Mutations in a nanobody designed against a bacterial DUF6922 domain-containing protein

The site on this bacterial DUF6922 domain-containing protein posed a problem of mixed chemistry. Hydrophobic side chains lay among acidic and basic ones, across both helices and loops, so a binder had to cover nonpolar surface without stranding polar groups. All structures and binding effects described here were computed, not measured.

Target sequence: MEFNKNLFWDVQVETLDLEKHARFIIERVVSRGNRQDWQLLKRVYGKERIRDEAVRIRSLDKKTVSFLSVYLGLEKAEFRCCS

Starting nanobody (VHH) sequence: EVQLVESGGGLVQAGGSLRLSCAASGFTFSTNVFTWYRQAPGKEREWVAAILSGGSTNYADSVKGRFTISRDNSKNTVYLQMNSLKPEDTAVYYCNVIRIGSSGRLVEYWGQGTQVTVSS

Folding the sequences together gives this model.
């Protein structure tokens, strides 16, 4: 099922804007992206912007929160999804 | 096909100015982020400045207040205005773009680079 593995299967990619939809794009990459997607995301937004958006995401799975907590140096309680 | 072509490099005295250009083709200009990188001989490629499609900018600490990144969507061109140049700014400067590709993945493209040499 490799043909169904794009990150944005449920939207028209042409309508996505890296600035306006930053939180949505960050959520998808950290939840479903591969290592390449993650490396590019860090270069697009930087650590500070990723931190500011990630703490405001309403729902993240446990694995993703643990990863972001380590990367950003934050406690789980600092994430909206976990409070 | 995506192409990025840098220009505007050259030799300049310390304290001087240069303006680099990156002409982009092969995609819609408005849905991406452009970044300038630089690489001095024997050193790793260094991030310099970025501009998102909405106009937000970020700079490396070493260039803040001296360099300005800007974009002109009507010309599909990104600029790097470099003022108060120092010998340590000597490098090949590369234009880079990241966009969301048709496959739904982030995709990256590089230009060939333009040489900037700052003499003391």
């Amino acid at each position: 099922m490799e043909f169904n593995k794009n990150l944005f299967w449920d939207v028209q990619v042409e309508t996505l804007d890296l600035e306006k939809h930053a939180r949505f794009i960050i959520e998808r990459v950290v939840s479903r992206g591969n290592r390449q997607d993650w490396q590019l995301l860090k270069r697009v937004y930087g650590k500070e912007r990723i931190r500011d958006e990630a703490v405001r995401i309403r729902s993240l799975d446990k694995k993703t929160v643990s990863f972001l907590s380590v990367y950003l140096g934050l406690e789980k309680a600092e994430f909206r999804c976990c409070s | 096909e995506v192409q990025l072509v840098e220009s505007g490099g050259g030799l300049v005295q310390a304290g001087g100015s240069l303006r680099l250009s990156c002409a982009a083709s092969g995609f819609t200009f408005s849905t991406n982020v452009f970044t300038w990188y630089r690489q001095a001989p024997g050193k790793e490629r260094e991030w310099v400045a970025a501009i998102l499609s909405g106009g937000s900018t970020n700079y490396a600490d070493s260039v803040k207040g001296r360099f300005t990144i800007s974009r002109d969507n009507s010309k599909n061109t990104v600029y790097l205005q470099m003022n108060s140049l120092k010998p340590e700014d000597t490098a090949v400067y590369y234009c880079n773009v990241i966009r969301i590709g048709s496959s739904g993945r982030l995709v990256e493209y590089w230009g060939q680079g333009t040489q900037v040499t700052v003499s003391s």

Residues were numbered sequentially along each chain, not by an antibody convention. Each variant was built on, and compared with, the best design up to that point, called the template. Mutations always refer to the binder.

(1) Once G54L was introduced in CDR2, the predicted interaction strengthened. Glycine had only grazed target E19, whereas leucine packed against it and made a backbone hydrogen bond to it. Binder S53 gained a similar bond. Leucine plausibly helped by covering the nonpolar stem of the glutamate, and the variant became the template.

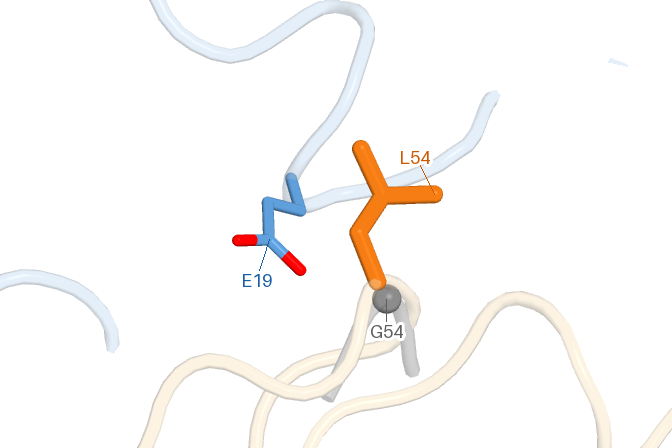
G54L beside target E19, with the old side chain gray, the new one orange and target residues blue. Each close-up shows one of several predicted models, with close polar atoms joined by dashes; the text goes by what most predictions agree on, which may be fewer bonds.

(2) For I98Y with G104L, both in CDR3, the predicted binding verdict was strongly unfavorable. I98 had rested on target L40 and V44, and G104 had formed a backbone-to-backbone hydrogen bond with target L7. The variant could not be placed reliably on the target, so its contacts were unknown. Either larger side chain might have crowded the interface, and neither was kept.

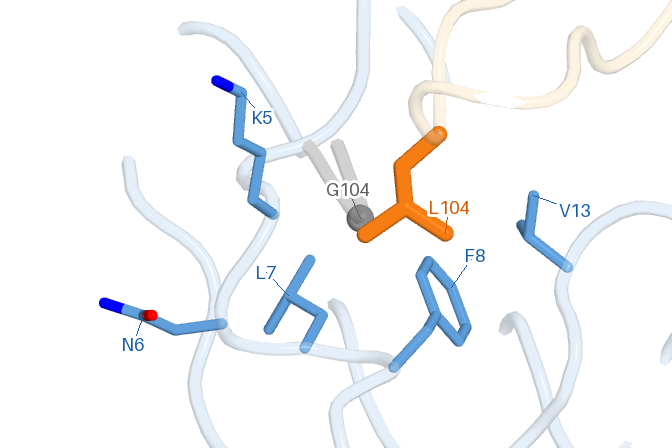
G104L with target K5, N6, L7, F8 and V13.

(3) R105Y in CDR3 was predicted to disfavor complex formation. Arginine had made a salt bridge with target D37, hydrogen-bonded to N34 and the K5 backbone, and packed on L7. Tyrosine instead lay along target N4, K5 and N6, bonding to their backbone, while binder G104 lost its bond to L7. The new contacts apparently did not repay these losses in this template, which was retained.

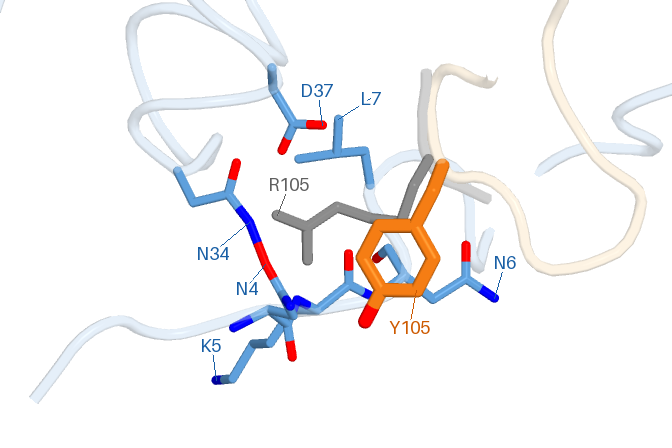
R105Y with target N4 to L7, N34 and D37.

(4) When the binder took on S103N in CDR3, its modelled engagement with the target was preserved. Serine had brushed target K5 and N6, and asparagine brushed only N6. Neither polar side chain appeared to contribute much, and the template stood.

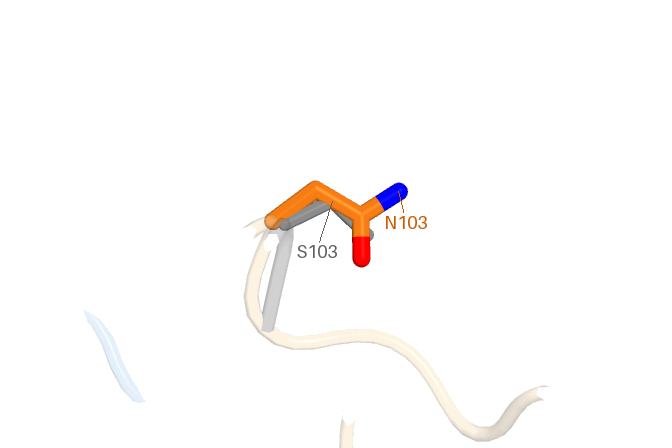
Close-up of S103N, with no target residue near enough to be drawn.

(5) The E108Q variant, altered in CDR3, was predicted to bind more strongly than the template. Glutamine kept the packing on target L40 but gave up the salt bridge with R43. Binder W47 now packed on R43, and binder L52 on target V44 and Y45, although some CDR3 packing was lost. A neutral amide may have been cheaper to bury beside a leucine than a carboxylate. E108Q was carried forward.

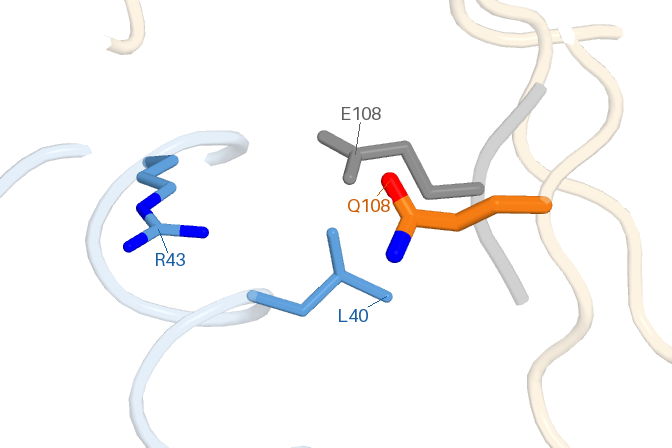
E108Q with target L40 and R43.

(6) Once L54G in CDR2 and R99I in CDR3 were introduced, the computed interaction weakened. Glycine kept the backbone bond to target E19 but lost the leucine's packing on E19 and K20. Position 99 had no stable target contact with either side chain. The result agreed with variant 1, though an indirect effect of R99I could not be excluded. Both mutations were dropped.

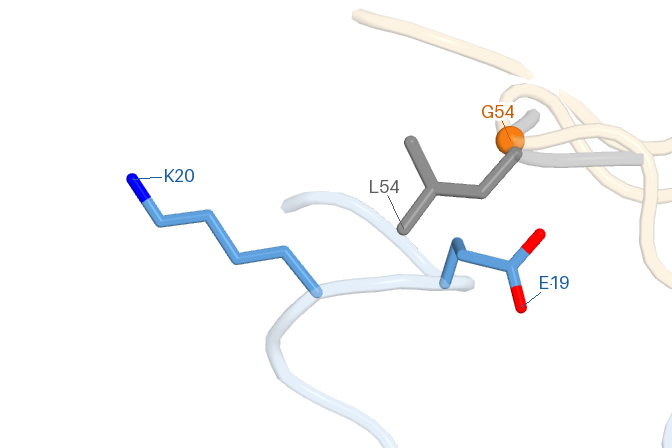
L54G with target E19 and K20.

(7) For G101D with R105Y, both in CDR3, the predicted verdict was favorable, and the pair entered the template. Position 101 only skimmed target V13, before and after. In the preceding template R105 already lacked its D37 salt bridge, instead bonding to target N4 and packing on N4 and K5. Tyrosine extended that packing to N6, binder G104 gained a backbone bond with target F8, and binder I100 regained target L18. Arginine may have had less to lose than in variant 3, but G101D could also have accounted for the difference.

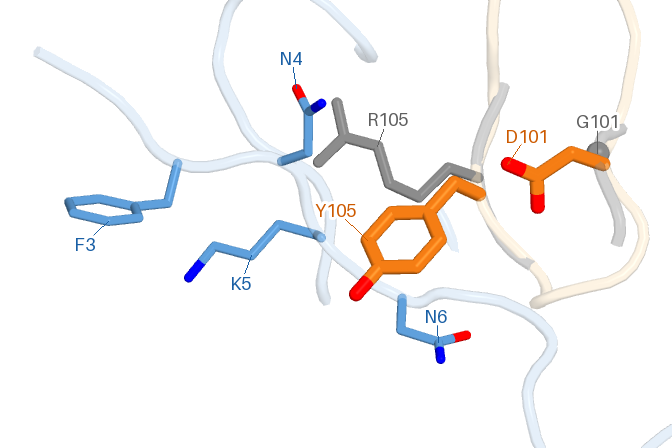
R105Y and G101D with target F3, N4, K5 and N6.

(8) A50S with L54M, both in CDR2, was predicted to disfavor complex formation strongly. Alanine had lain at the edge of target R43 and V44, and serine added a hydrogen bond to the R43 backbone. Methionine reproduced the leucine's contacts with target E19 and K20. The contacts did not explain so large a decline, and neither mutation was adopted.

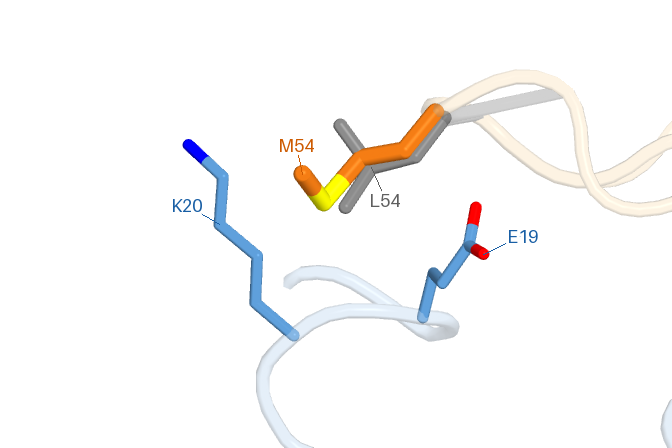
L54M with target E19 and K20.

(9) When the binder took on G104Y and Y105Q in CDR3, its predicted engagement was impaired. Y104 kept the backbone bonds with target L7 and F8 and added packing on N6, F8, W9 and V13. Q105, however, packed only on target K5, where tyrosine had spanned N4 to N6, and binder S103 lost its backbone bond to N6. Either mutation could have been responsible, and the template was unchanged.

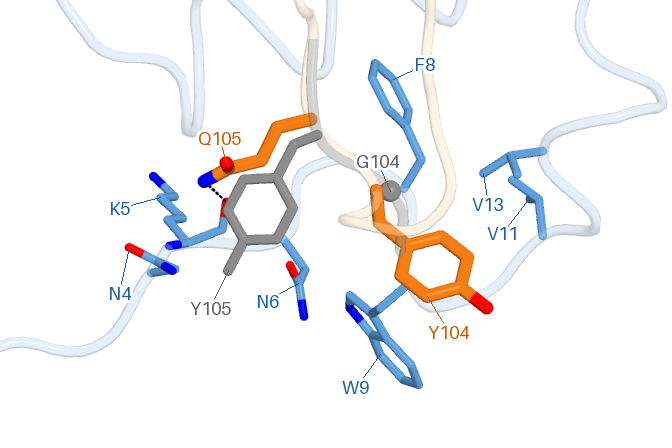
G104Y and Y105Q with target N4 to N6, F8, W9, V11 and V13.

(10) The I100T variant, altered in CDR3, was predicted to bind far less strongly than the template and was discarded. Isoleucine had sat among target F8, V13, L16 and L18. Threonine packed only on F8 and hydrogen-bonded to the V13 backbone. That bond apparently could not compensate for leaving a hydrophobic cluster poorly filled.

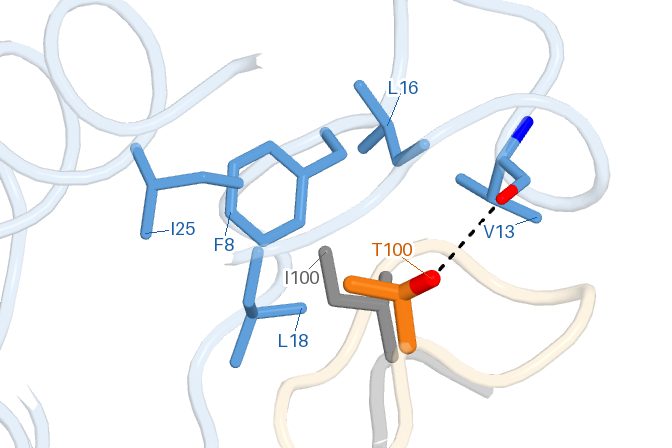
I100T with target F8, V13, L16, L18 and I25.

(11) Once G104D was introduced in CDR3, the modelled interaction weakened sharply. Aspartate pressed against target N6, F8 and V13, but glycine's backbone bonds with L7 and F8 disappeared, as did the bond from binder S103 to N6. A charge beside nonpolar residues probably cost desolvation energy and disturbed the backbone pairing. Glycine was retained.

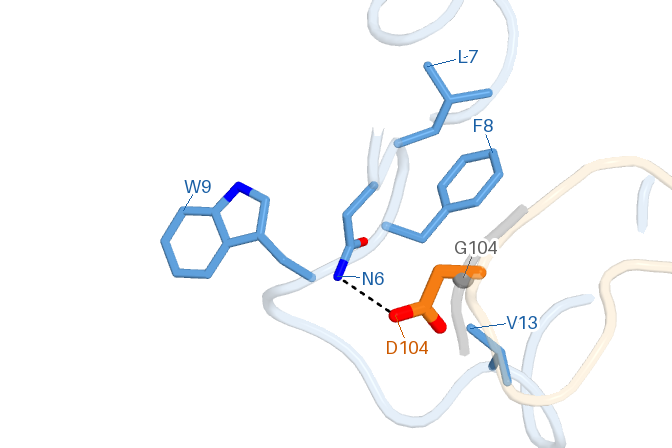
G104D with target N6 to W9 and V13.

(12) For S30N in CDR1 with I98Y in CDR3, the computed verdict was strongly unfavorable. Serine had made no lasting contact, and asparagine scarcely reached target D17. Tyrosine added target V44 to the isoleucine's packing on L40, while binder L106 lost contact with target D37. Both variants containing I98Y fared very poorly, suggesting that the ring was too bulky here, although it was never tested alone. The pair was set aside.

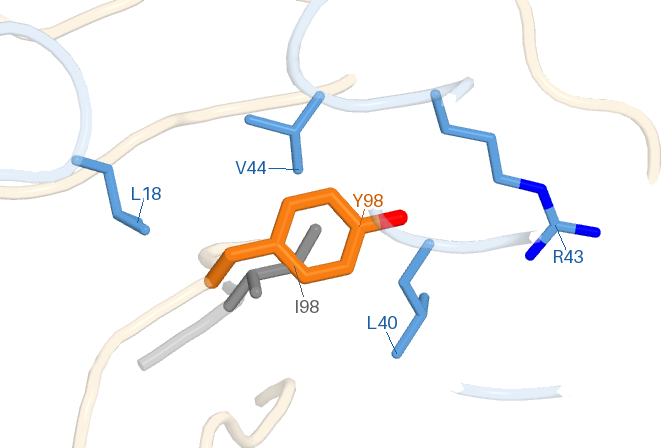
I98Y with target L18, L40, R43 and V44.

(13) Y105L in CDR3 was predicted to disfavor complex formation. Leucine still packed on target N4 and K5 but no longer on N6, and binder G104 lost its backbone bond with target F8. In this template, the broad tyrosine ring seemed better able to cover the target loop and support the neighboring backbone pairing, and it was kept.

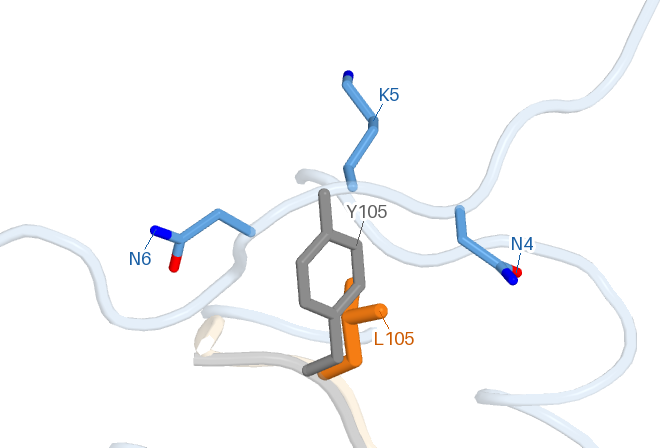
Y105L with target N4, K5 and N6.

(14) When the binder took on S103M in CDR3, its predicted engagement was essentially unchanged. Methionine, like serine, bonded to target N6 through the backbone and added no packing. As in variant 4, the side chain appeared to matter little, and the template stood.

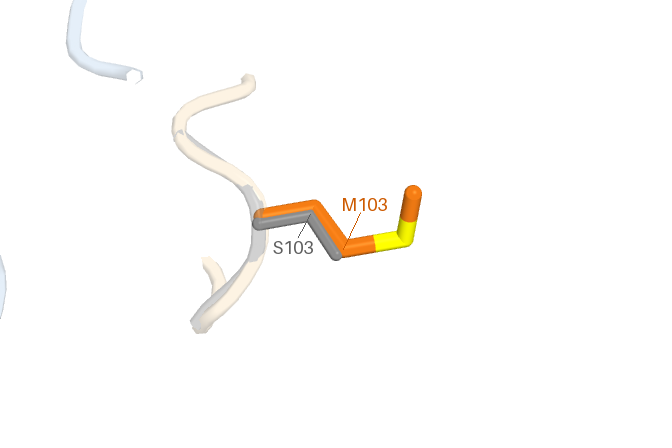
Close-up of S103M, with no target residue within drawing range.

(15) The variant combining V33T in CDR1 with S103I in CDR3 was predicted to bind more strongly and became the template. Valine had packed on target L18 and V44. Threonine kept only V44, while binder I98 picked up L18. I103 preserved the serine's backbone bond to target N6. These small shifts did not clearly explain the gain, and neither mutation could be credited alone.

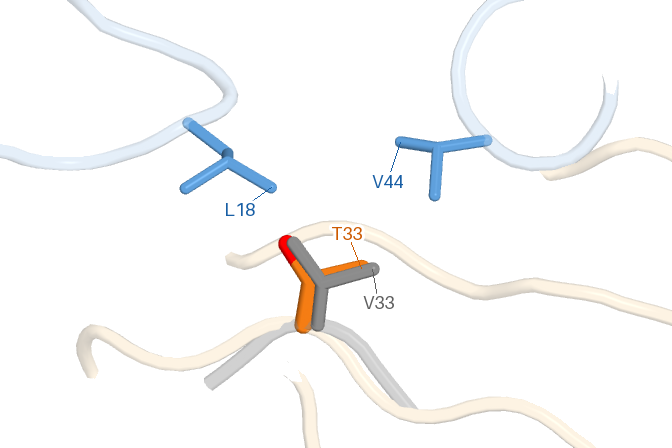
V33T with target L18 and V44.

(16) Once L52F was introduced in CDR2, the predicted interaction weakened. Phenylalanine added target L18 to the leucine's packing on E19, V44 and Y45. However, binder T33 lost V44, binder G55 lost its backbone bond to E19, and binder N58 traded its bond to the target K42 backbone for bonds to the V44 and Y45 backbone. The larger ring may have displaced its neighbors, and leucine was retained.

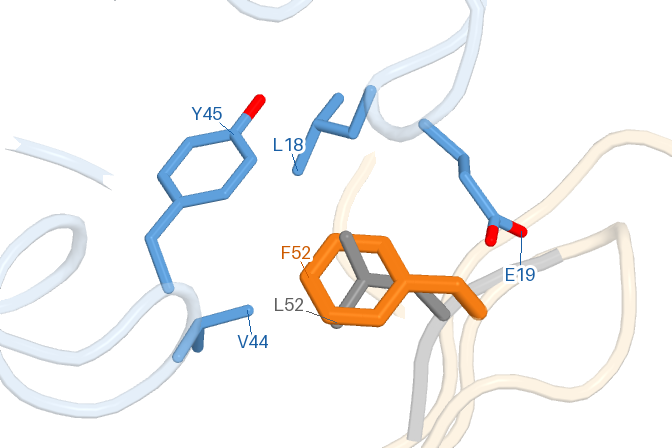
L52F with target L18, E19, V44 and Y45.

The best design overall was variant 15, carrying V33T, G54L, G101D, S103I, R105Y and E108Q. It had a confidently modelled interface and was predicted to bind far better than the starting nanobody.

Final sequence: EVQLVESGGGLVQAGGSLRLSCAASGFTFSTNTFTWYRQAPGKEREWVAAILSLGSTNYADSVKGRFTISRDNSKNTVYLQMNSLKPEDTAVYYCNVIRIDSIGYLVQYWGQGTQVTVSS

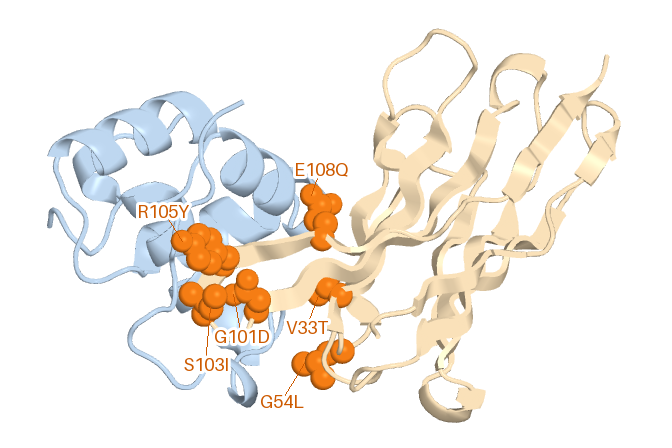
The final complex, with the target pale blue, the binder pale orange and side chains differing from the start shown as orange spheres.

In CDR3, the predictions favored a hydrophobic isoleucine at binder position 100, filling the cluster of target F8, V13, L16 and L18. They favored glycine at 104, paired with the backbone of target L7 and F8, and, in the later templates, tyrosine at 105 along target N4 to N6. Near target L40, they preferred an aliphatic isoleucine at 98 and a neutral glutamine at 108. Position 103 tolerated varied side chains.

In CDR2, the predictions favored leucine at 52, against target E19, V44 and Y45, and leucine at 54, against E19 and K20. Binder residues 53 to 56 surrounded target E19 with hydrogen bonds, while framework Y37 and W47 packed on target R43.

The predictions argued against a small polar residue at 100, a charge at 104, phenylalanine at 52 and, less certainly, tyrosine at 98 or any bulky residue at 104. Added contacts did not reliably improve predicted binding, and the favored designs combined hydrophobic packing with intact backbone hydrogen bonds.